Mutational analysis of a minibinder against a Crotalus atrox disintegrin domain

The binder covered a surface of loops on the disintegrin domain of the Crotalus atrox zinc metalloproteinase/disintegrin, where acidic side chains and exposed backbone lay beside hydrophobic residues. All structures and binding effects described here were model predictions, and experiments might show otherwise.

Target sequence: TPVSGNELLEAGIECDCGSLENPCCYATTCKMRPGSQCAEGLCCDQCRFMKKGTVCRVSMVDRNDDTCTGQSADCPRNGLYG

Starting binder, 64 residues: NHIDIAKIRRDFENASLPMLPFVVEMWEMIIRARYPHSRRAYEKNMRRVYRIYAEVKAEKEAAQ

Structure prediction before any mutation:
Amino acid sequence: TPVSGNELLEAGIECDCGSLENPCCYATTCKMRPGSQCAEGLCCDQCRFMKKGTVCRVSMVDRNDDTCTGQSADCPRNGLYG
Amino acid sequence: NHIDIAKIRRDFENASLPMLPFVVEMWEMIIRARYPHSRRAYEKNMRRVYRIYAEVKAEKEAAQ
């Protein structure tokens, strides 16, 4: 039999935590631990999304700072052309 | 051996309101150099920098 090799987590699944030391996910499966919303990101703190409106990137010009959405670990970027 | 949080706050407090974004840039460079191999440590410390920035900015705006 193919011995379930297609079911192995190492078959194309990597932990997107960037490190095996991340407490928010299982390194062997790259799955989030129970109760974790996120594992990395400027808007991820202690495995949970930071509050909407939290500053996560400062603007060097006369633009509003970037803030967390409350529903994502990523710090959104303002539209930038130039 | 660790990022000195009190120094971060002093640097922001000593800067004028228009200079606060430059203090953020300076600390980003320091933190990036200190933790070149740990995204978690970098992000953890940058979250601290952004929090202090927001606090000090609000304080300076209220004092204007």

On the binder's second helix, Pro21, Phe22, Val24 and Glu25 covered a patch formed by target Val58 and Met60. The third helix supplied the remaining contacts, from Arg39 beside target Glu40 to Lys57 beside target Asp65. Each candidate was made from and compared with the current lead, initially the starting design. Residues below belong to the binder unless assigned to the target.

Candidate 1 changed proline 21 to leucine, valine 24 to isoleucine and glutamate 25 to tryptophan, and was predicted to be strongly deleterious. The original residues had covered target Val58 and Met60, whereas the mutant could not be placed reliably. The larger side chains may together have crowded this patch.

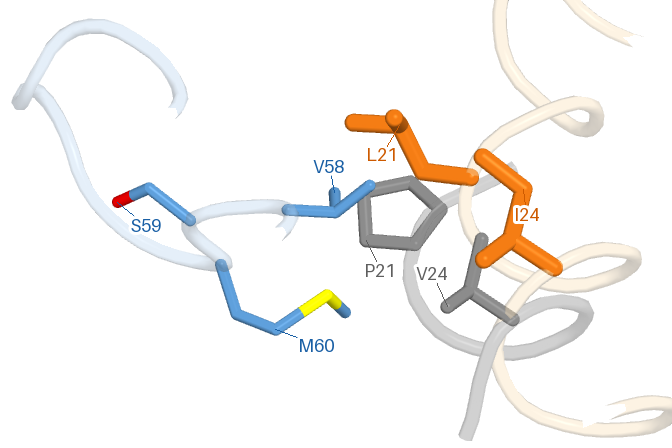
Proline 21 to leucine and valine 24 to isoleucine, with old side chains in gray, new ones in orange and target Val58, Ser59 and Met60 in blue. These views use one predicted model apiece and draw its polar contacts as dashes; a bond that most other predictions lack is treated as absent in the text.

In candidate 2, phenylalanine 22 to tryptophan with arginine 40 to aspartate was predicted to be highly deleterious. Phe22 had touched target Met60, and Arg40 had hydrogen-bonded to target Asn22. No dependable binding mode emerged, possibly because aspartate added negative charge near an acidic surface.

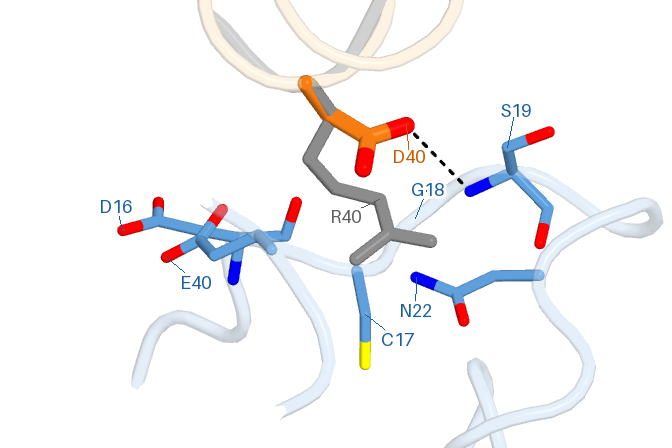
Arginine 40 to aspartate near target Asp16, Asn22 and Glu40, with the old binder overlaid on the new pose.

Candidate 3 combined glutamate 43 to tyrosine with tyrosine 50 to leucine and was predicted to be beneficial. Tyr43 gave up a hydrogen bond to the target Gly41 backbone but lay along target Glu40, Gly41 and Leu42, while Arg39 gained a salt bridge to target Asp16. Leu50 touched only target Cys56, where tyrosine had reached target Leu42 and Val55 through Val58. A smaller residue may have let the third helix settle better. This candidate became the current lead.

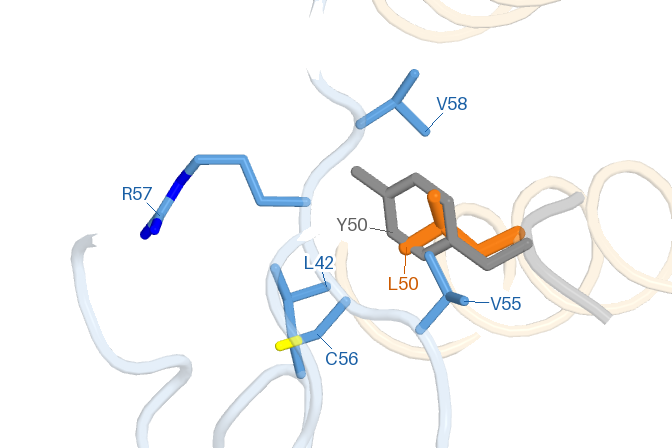
Tyrosine 50 to leucine beside target Leu42 and Val55 through Val58.

Isoleucine 5 to glutamate, proline 18 to glycine and tyrosine 43 to glutamate, together in candidate 4, were predicted to be neutral. Positions 5 and 18 made no lasting target contact. Glu43 recovered its hydrogen bond to target Gly41 but sat near the like charge of target Glu40, effects that may have cancelled.

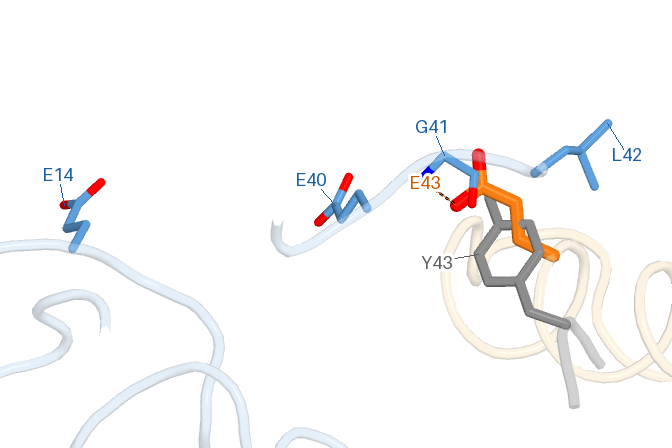
Tyrosine 43 to glutamate beside target Glu40, Gly41 and Leu42.

Candidate 5, carrying arginine 40 to serine and methionine 46 to isoleucine, was predicted to be strongly deleterious. Arg40 had reached the backbone of target Glu21 and the ring of target Pro23, but the short serine held neither, and Arg39 and Tyr43 also lost contacts. Position 46 only grazed target Leu42 in either form, suggesting that the start of the third helix had loosened.

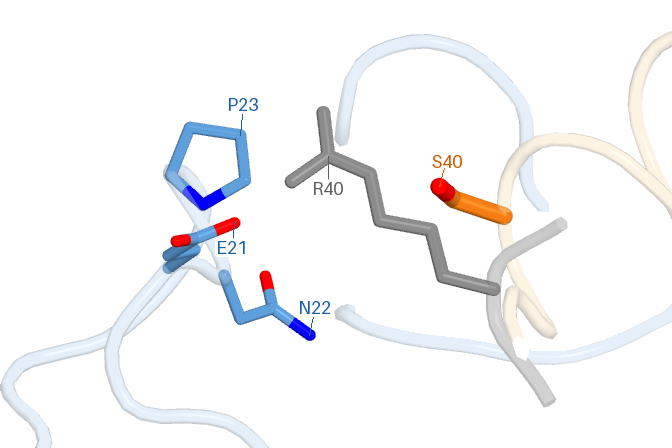
Arginine 40 to serine near target Glu21, Asn22 and Pro23.

For candidate 6, arginine 47 to tryptophan, leucine 50 to isoleucine and tyrosine 53 to arginine were predicted to be severely deleterious. Arg47 had paired with target Asp45 and hydrogen-bonded to the backbone of target Gly41 and Cys44, a network that tryptophan was unlikely to reproduce. Leu50 had met target Cys56, and Tyr53 target Val55, Val58 and Asp65. The mutant's placement was too uncertain to show which loss mattered.

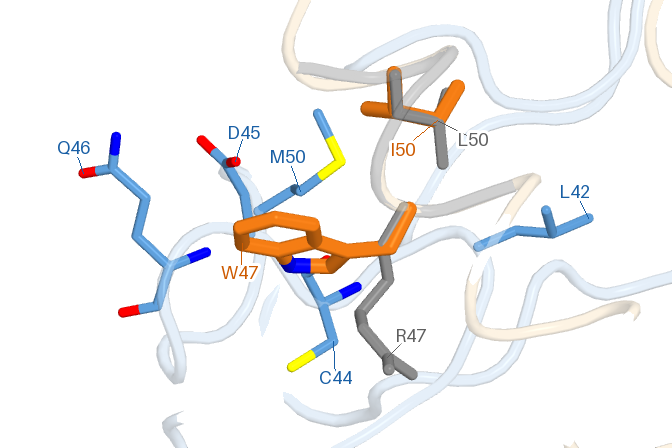
Arginine 47 to tryptophan and leucine 50 to isoleucine near target Leu42, Asp45 and Met50, with the old binder overlaid on the new pose.

Candidate 7 paired arginine 40 to tyrosine with tyrosine 53 to isoleucine and was predicted to be strongly deleterious. Tyr40 replaced a backbone hydrogen bond with packing along target Glu21 through Pro23. Ile53, lacking the ring and hydroxyl, kept target Val58 but lost target Val55 and the hydrogen bond to target Asp65. The second helix's contacts also shifted.

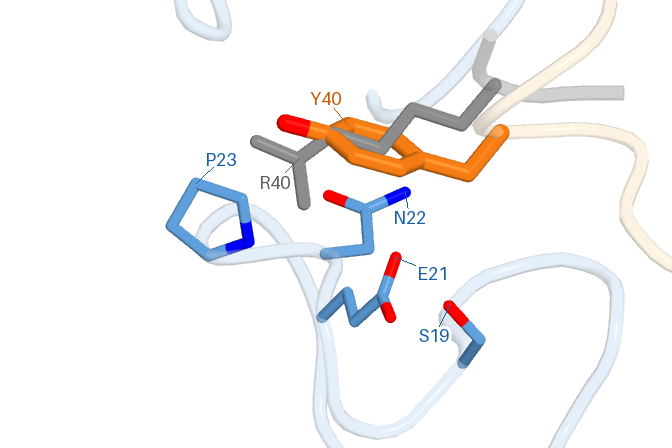
Arginine 40 to tyrosine beside target Glu21, Asn22 and Pro23.

In candidate 8, phenylalanine 22 to threonine, arginine 40 to valine and tyrosine 43 to leucine were predicted to be highly deleterious. No reliable complex was obtained. Phe22 had only brushed target Met60, so the likelier cause was disturbance of Arg40 at target Glu21 or of Tyr43 along target Glu40 through Leu42.

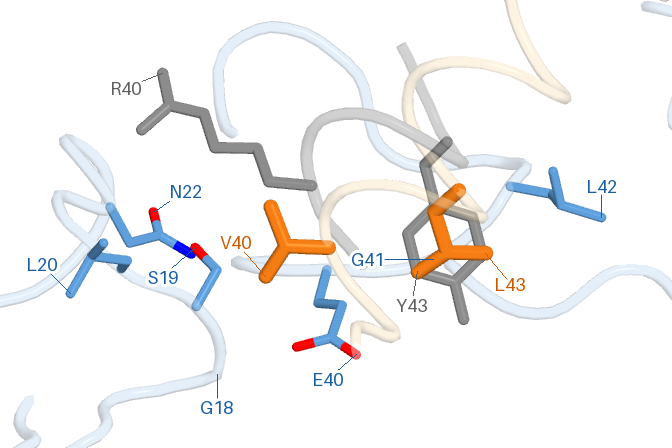
Tyrosine 43 to leucine and arginine 40 to valine with target Asn22, Glu40, Gly41 and Leu42.

Candidate 9 introduced isoleucine 8 to alanine, phenylalanine 12 to leucine and proline 18 to glycine, and was predicted to be slightly beneficial. None of these positions in the first two helices steadily touched the target, although Phe22 regained contact with target Met60. A small adjustment between the helices may have been responsible. All three mutations were carried forward.

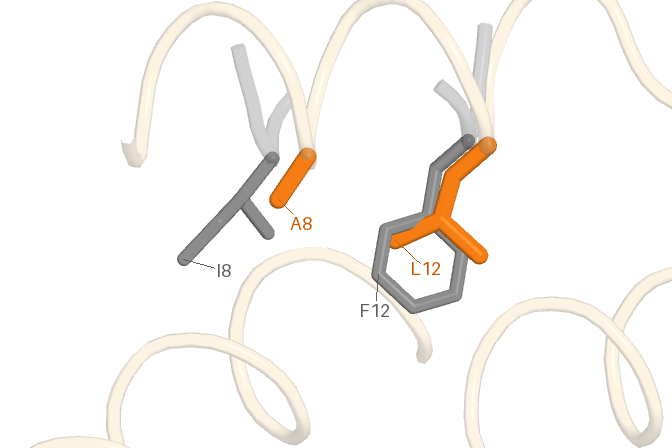
Isoleucine 8 to alanine and phenylalanine 12 to leucine, with no target residue near enough to show.

Tyrosine 43 to glutamate and arginine 48 to proline, in candidate 10, were predicted to be neutral. Glu43 traded packing against target Glu40 for a hydrogen bond to target Gly41. Position 48 stayed off the interface, but Arg47 lost contact with target Leu42 and Met50, perhaps because proline strained the helix. New polar contacts from Arg39 and Arg40 may have compensated.

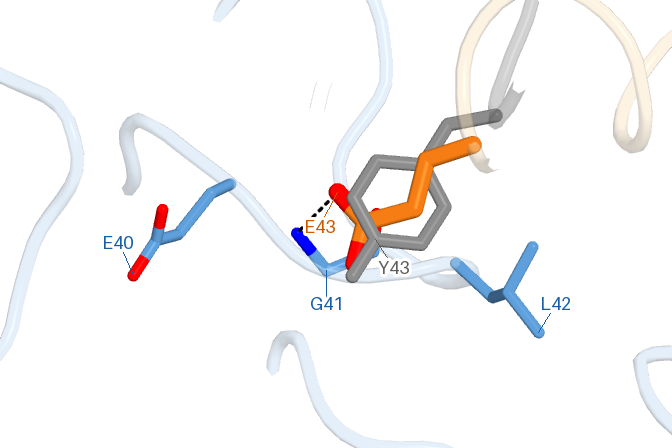
Tyrosine 43 to glutamate near target Glu40, Gly41 and Leu42.

Candidate 11 changed isoleucine 5 to glutamate, arginine 48 to serine and glutamate 59 to alanine, and was predicted to be slightly beneficial. These positions in the first and third helices had no steady target partner before or after, so the contacts did not explain the gain. It became the current lead.

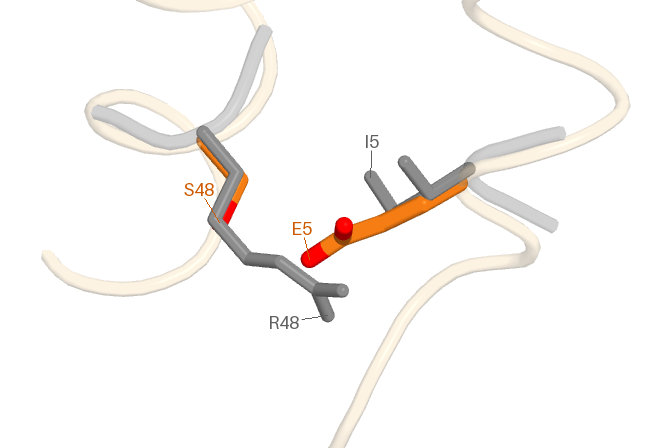
Isoleucine 5 to glutamate and arginine 48 to serine, with no target residue near enough to show.

For candidate 12, asparagine 1 to lysine, tyrosine 43 to threonine and arginine 47 to leucine were predicted to be deleterious. Position 1 stayed clear of the target, and Thr43 retained only target Leu42. Leu47 still touched target Leu42 and Asp45, but its hydrocarbon side chain could supply neither arginine's salt bridge nor its hydrogen bonds.

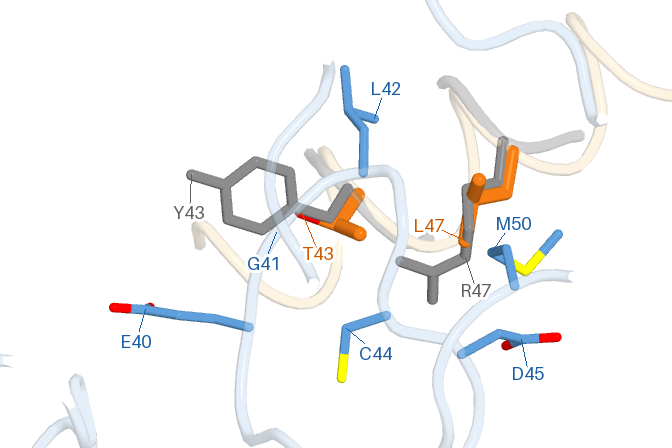
Arginine 47 to leucine and tyrosine 43 to threonine near target Gly41, Leu42, Cys44 and Asp45.

Candidate 13, with lysine 7 to arginine, tyrosine 43 to glutamate and serine 48 to alanine, was predicted to be neutral. Of these, only position 43 met the target, where the hydrogen bond to target Gly41 again came with possible repulsion from target Glu40.

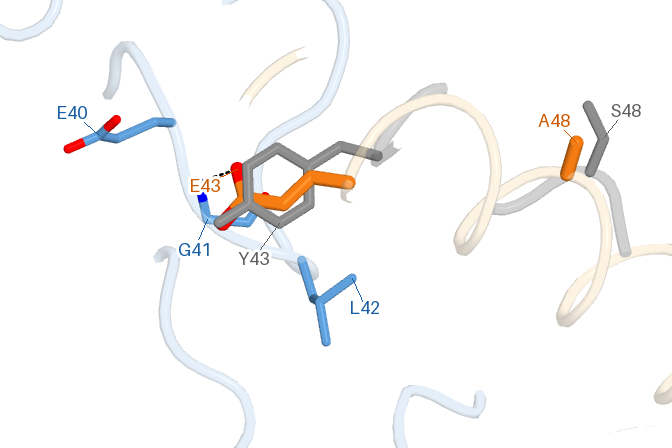
Tyrosine 43 to glutamate and serine 48 to alanine with target Glu40, Gly41 and Leu42.

In candidate 14, arginine 34 to alanine, serine 38 to asparagine and tyrosine 43 to glutamate were predicted to be neutral. Neither position 34 in the second helix nor position 38 in the following loop engaged the target. Glu43 behaved as before, and Arg40 gained a hydrogen bond to target Asn22.

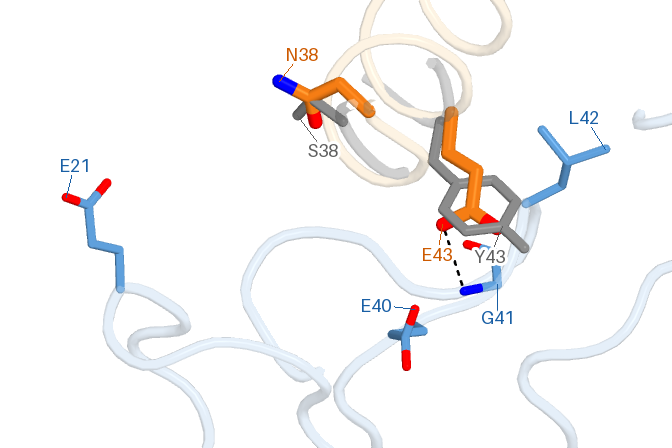
Tyrosine 43 to glutamate and serine 38 to asparagine with target Glu21, Glu40, Gly41 and Leu42.

Candidate 15 combined proline 21 to phenylalanine, tyrosine 43 to glutamate and methionine 46 to isoleucine, and was predicted to be neutral. Phe21 added target Ser59 to the existing contacts with target Val58 and Met60, Ile46 sat more closely against target Leu42, and Glu43 repeated its exchange. The extra packing brought no net gain.

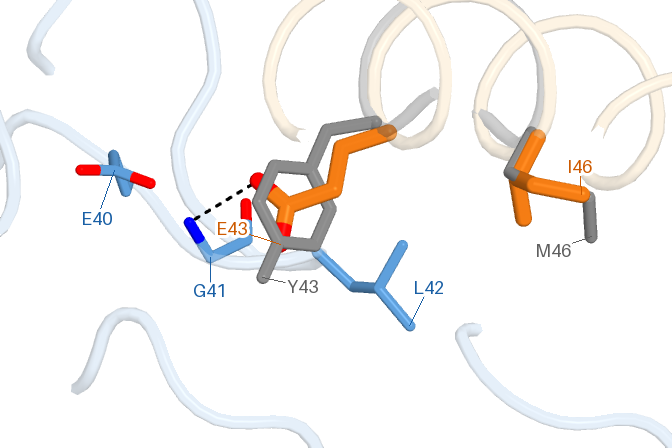
Tyrosine 43 to glutamate and methionine 46 to isoleucine beside target Glu40, Gly41 and Leu42.

Proline 21 to tyrosine and arginine 40 to tyrosine, in candidate 16, were predicted to be neutral. Tyr21 also reached target Ser59, while Tyr40 lost the hydrogen bond to target Glu21 but covered target Glu21 through Pro23. This tolerance suggested that Ile53 had been the main liability in candidate 7.

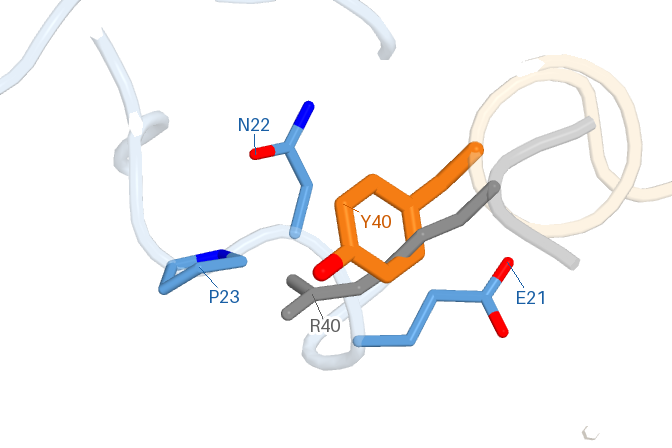
Arginine 40 to tyrosine along target Glu21, Asn22 and Pro23.

Candidate 17 carried valine 24 to phenylalanine and arginine 47 to alanine and was predicted to be strongly deleterious. Phe24 preserved the contact with target Val58, but Ala47 merely brushed target Met50. Loss of the polar network with target Gly41, Cys44 and Asp45 was the likeliest explanation.

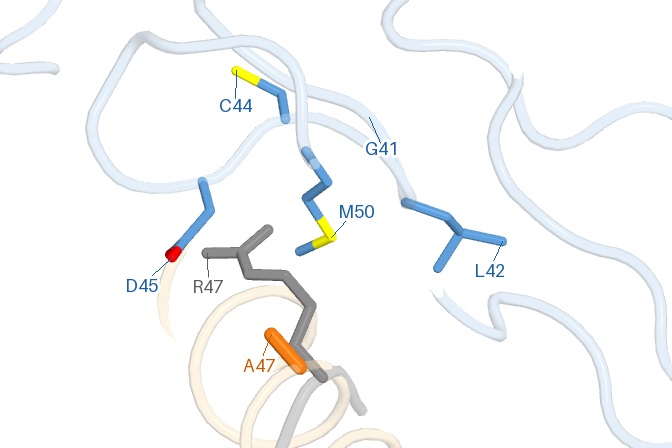
Arginine 47 to alanine near target Gly41, Leu42, Cys44, Asp45 and Met50.

For candidate 18, phenylalanine 22 to valine with tyrosine 53 to leucine was predicted to be severely deleterious. The binder's position became uncertain. Phe22 had made only marginal contact with target Met60, so the more plausible cause was removal of Tyr53, which had rested on target Val55 and Val58 and hydrogen-bonded to target Asp65.

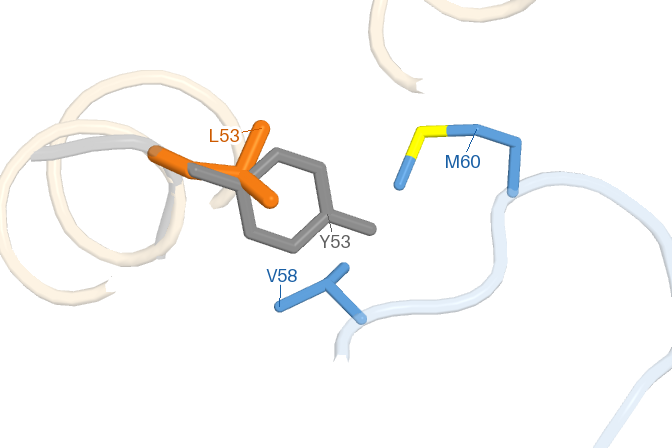
Tyrosine 53 to leucine with target Val58 and Met60, with the old binder overlaid on the new pose.

Candidate 19 changed arginine 40 to tyrosine and tyrosine 43 to methionine and was predicted to be neutral. Tyr40 again exchanged a hydrogen bond for broader packing, and the long, flexible Met43 kept tyrosine's contacts with target Glu40, Gly41 and Leu42. An aromatic ring therefore appeared unnecessary at position 43.

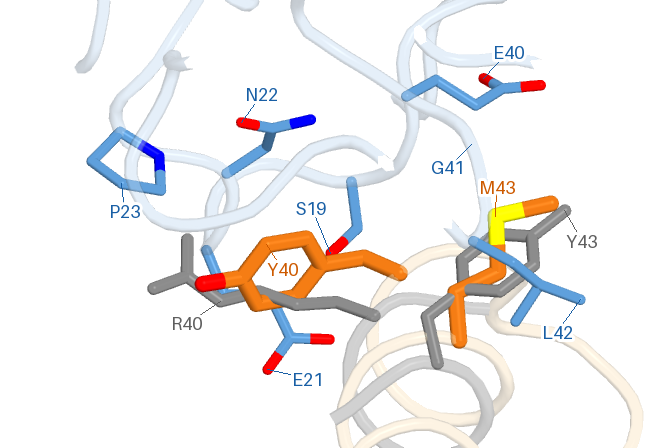
Arginine 40 to tyrosine and tyrosine 43 to methionine near target Glu21 through Pro23 and Glu40 through Leu42.

The best design was candidate 11, which accumulated the mutations of candidates 3, 9 and 11. It was predicted to be far better than the starting design, with moderate confidence in its modelled interface.

Final binder: NHIDEAKARRDLENASLGMLPFVVEMWEMIIRARYPHSRRAYYKNMRSVLRIYAEVKAAKEAAQ

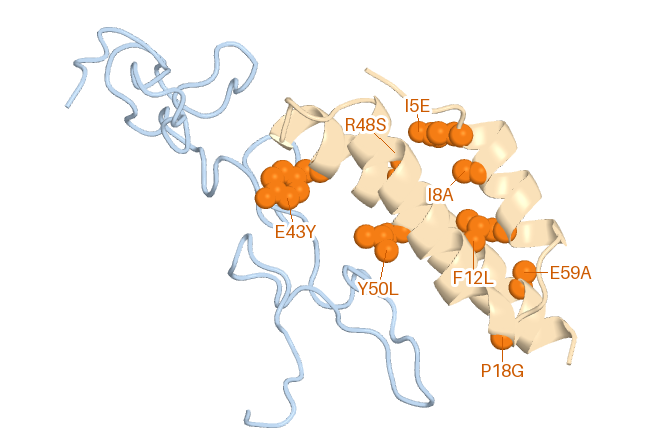
The final complex, with the target in pale blue, the binder in pale orange and side chains that differ from the start as orange spheres.

Overall, the predictions favored an interface carried by the third helix, although no mutation was tested alone. They favored arginine at position 47, to engage target Asp45 and the nearby backbone, and tyrosine at 53, to cover target Val55 and Val58 while hydrogen-bonding to target Asp65. Every candidate that replaced either fared worse. Position 40 accepted arginine or tyrosine, both long enough to reach the loop around target Glu21, and position 43 accepted tyrosine, glutamate or methionine. Because candidates restoring Glu43 were neutral, leucine at 50 was the more probable source of the gain in candidate 3.

The favored designs also kept Arg39 and Lys57, never varied, opposite target carboxylates, and laid the second helix over target Val58 and Met60, with proline or an aromatic residue at position 21. The predictions argued against aspartate, serine or valine at 40, and against enlarging positions 21, 24 and 25 together. Replacements of Phe22, and leucine or threonine at 43, appeared only in deleterious combinations, so their own effects remained unresolved.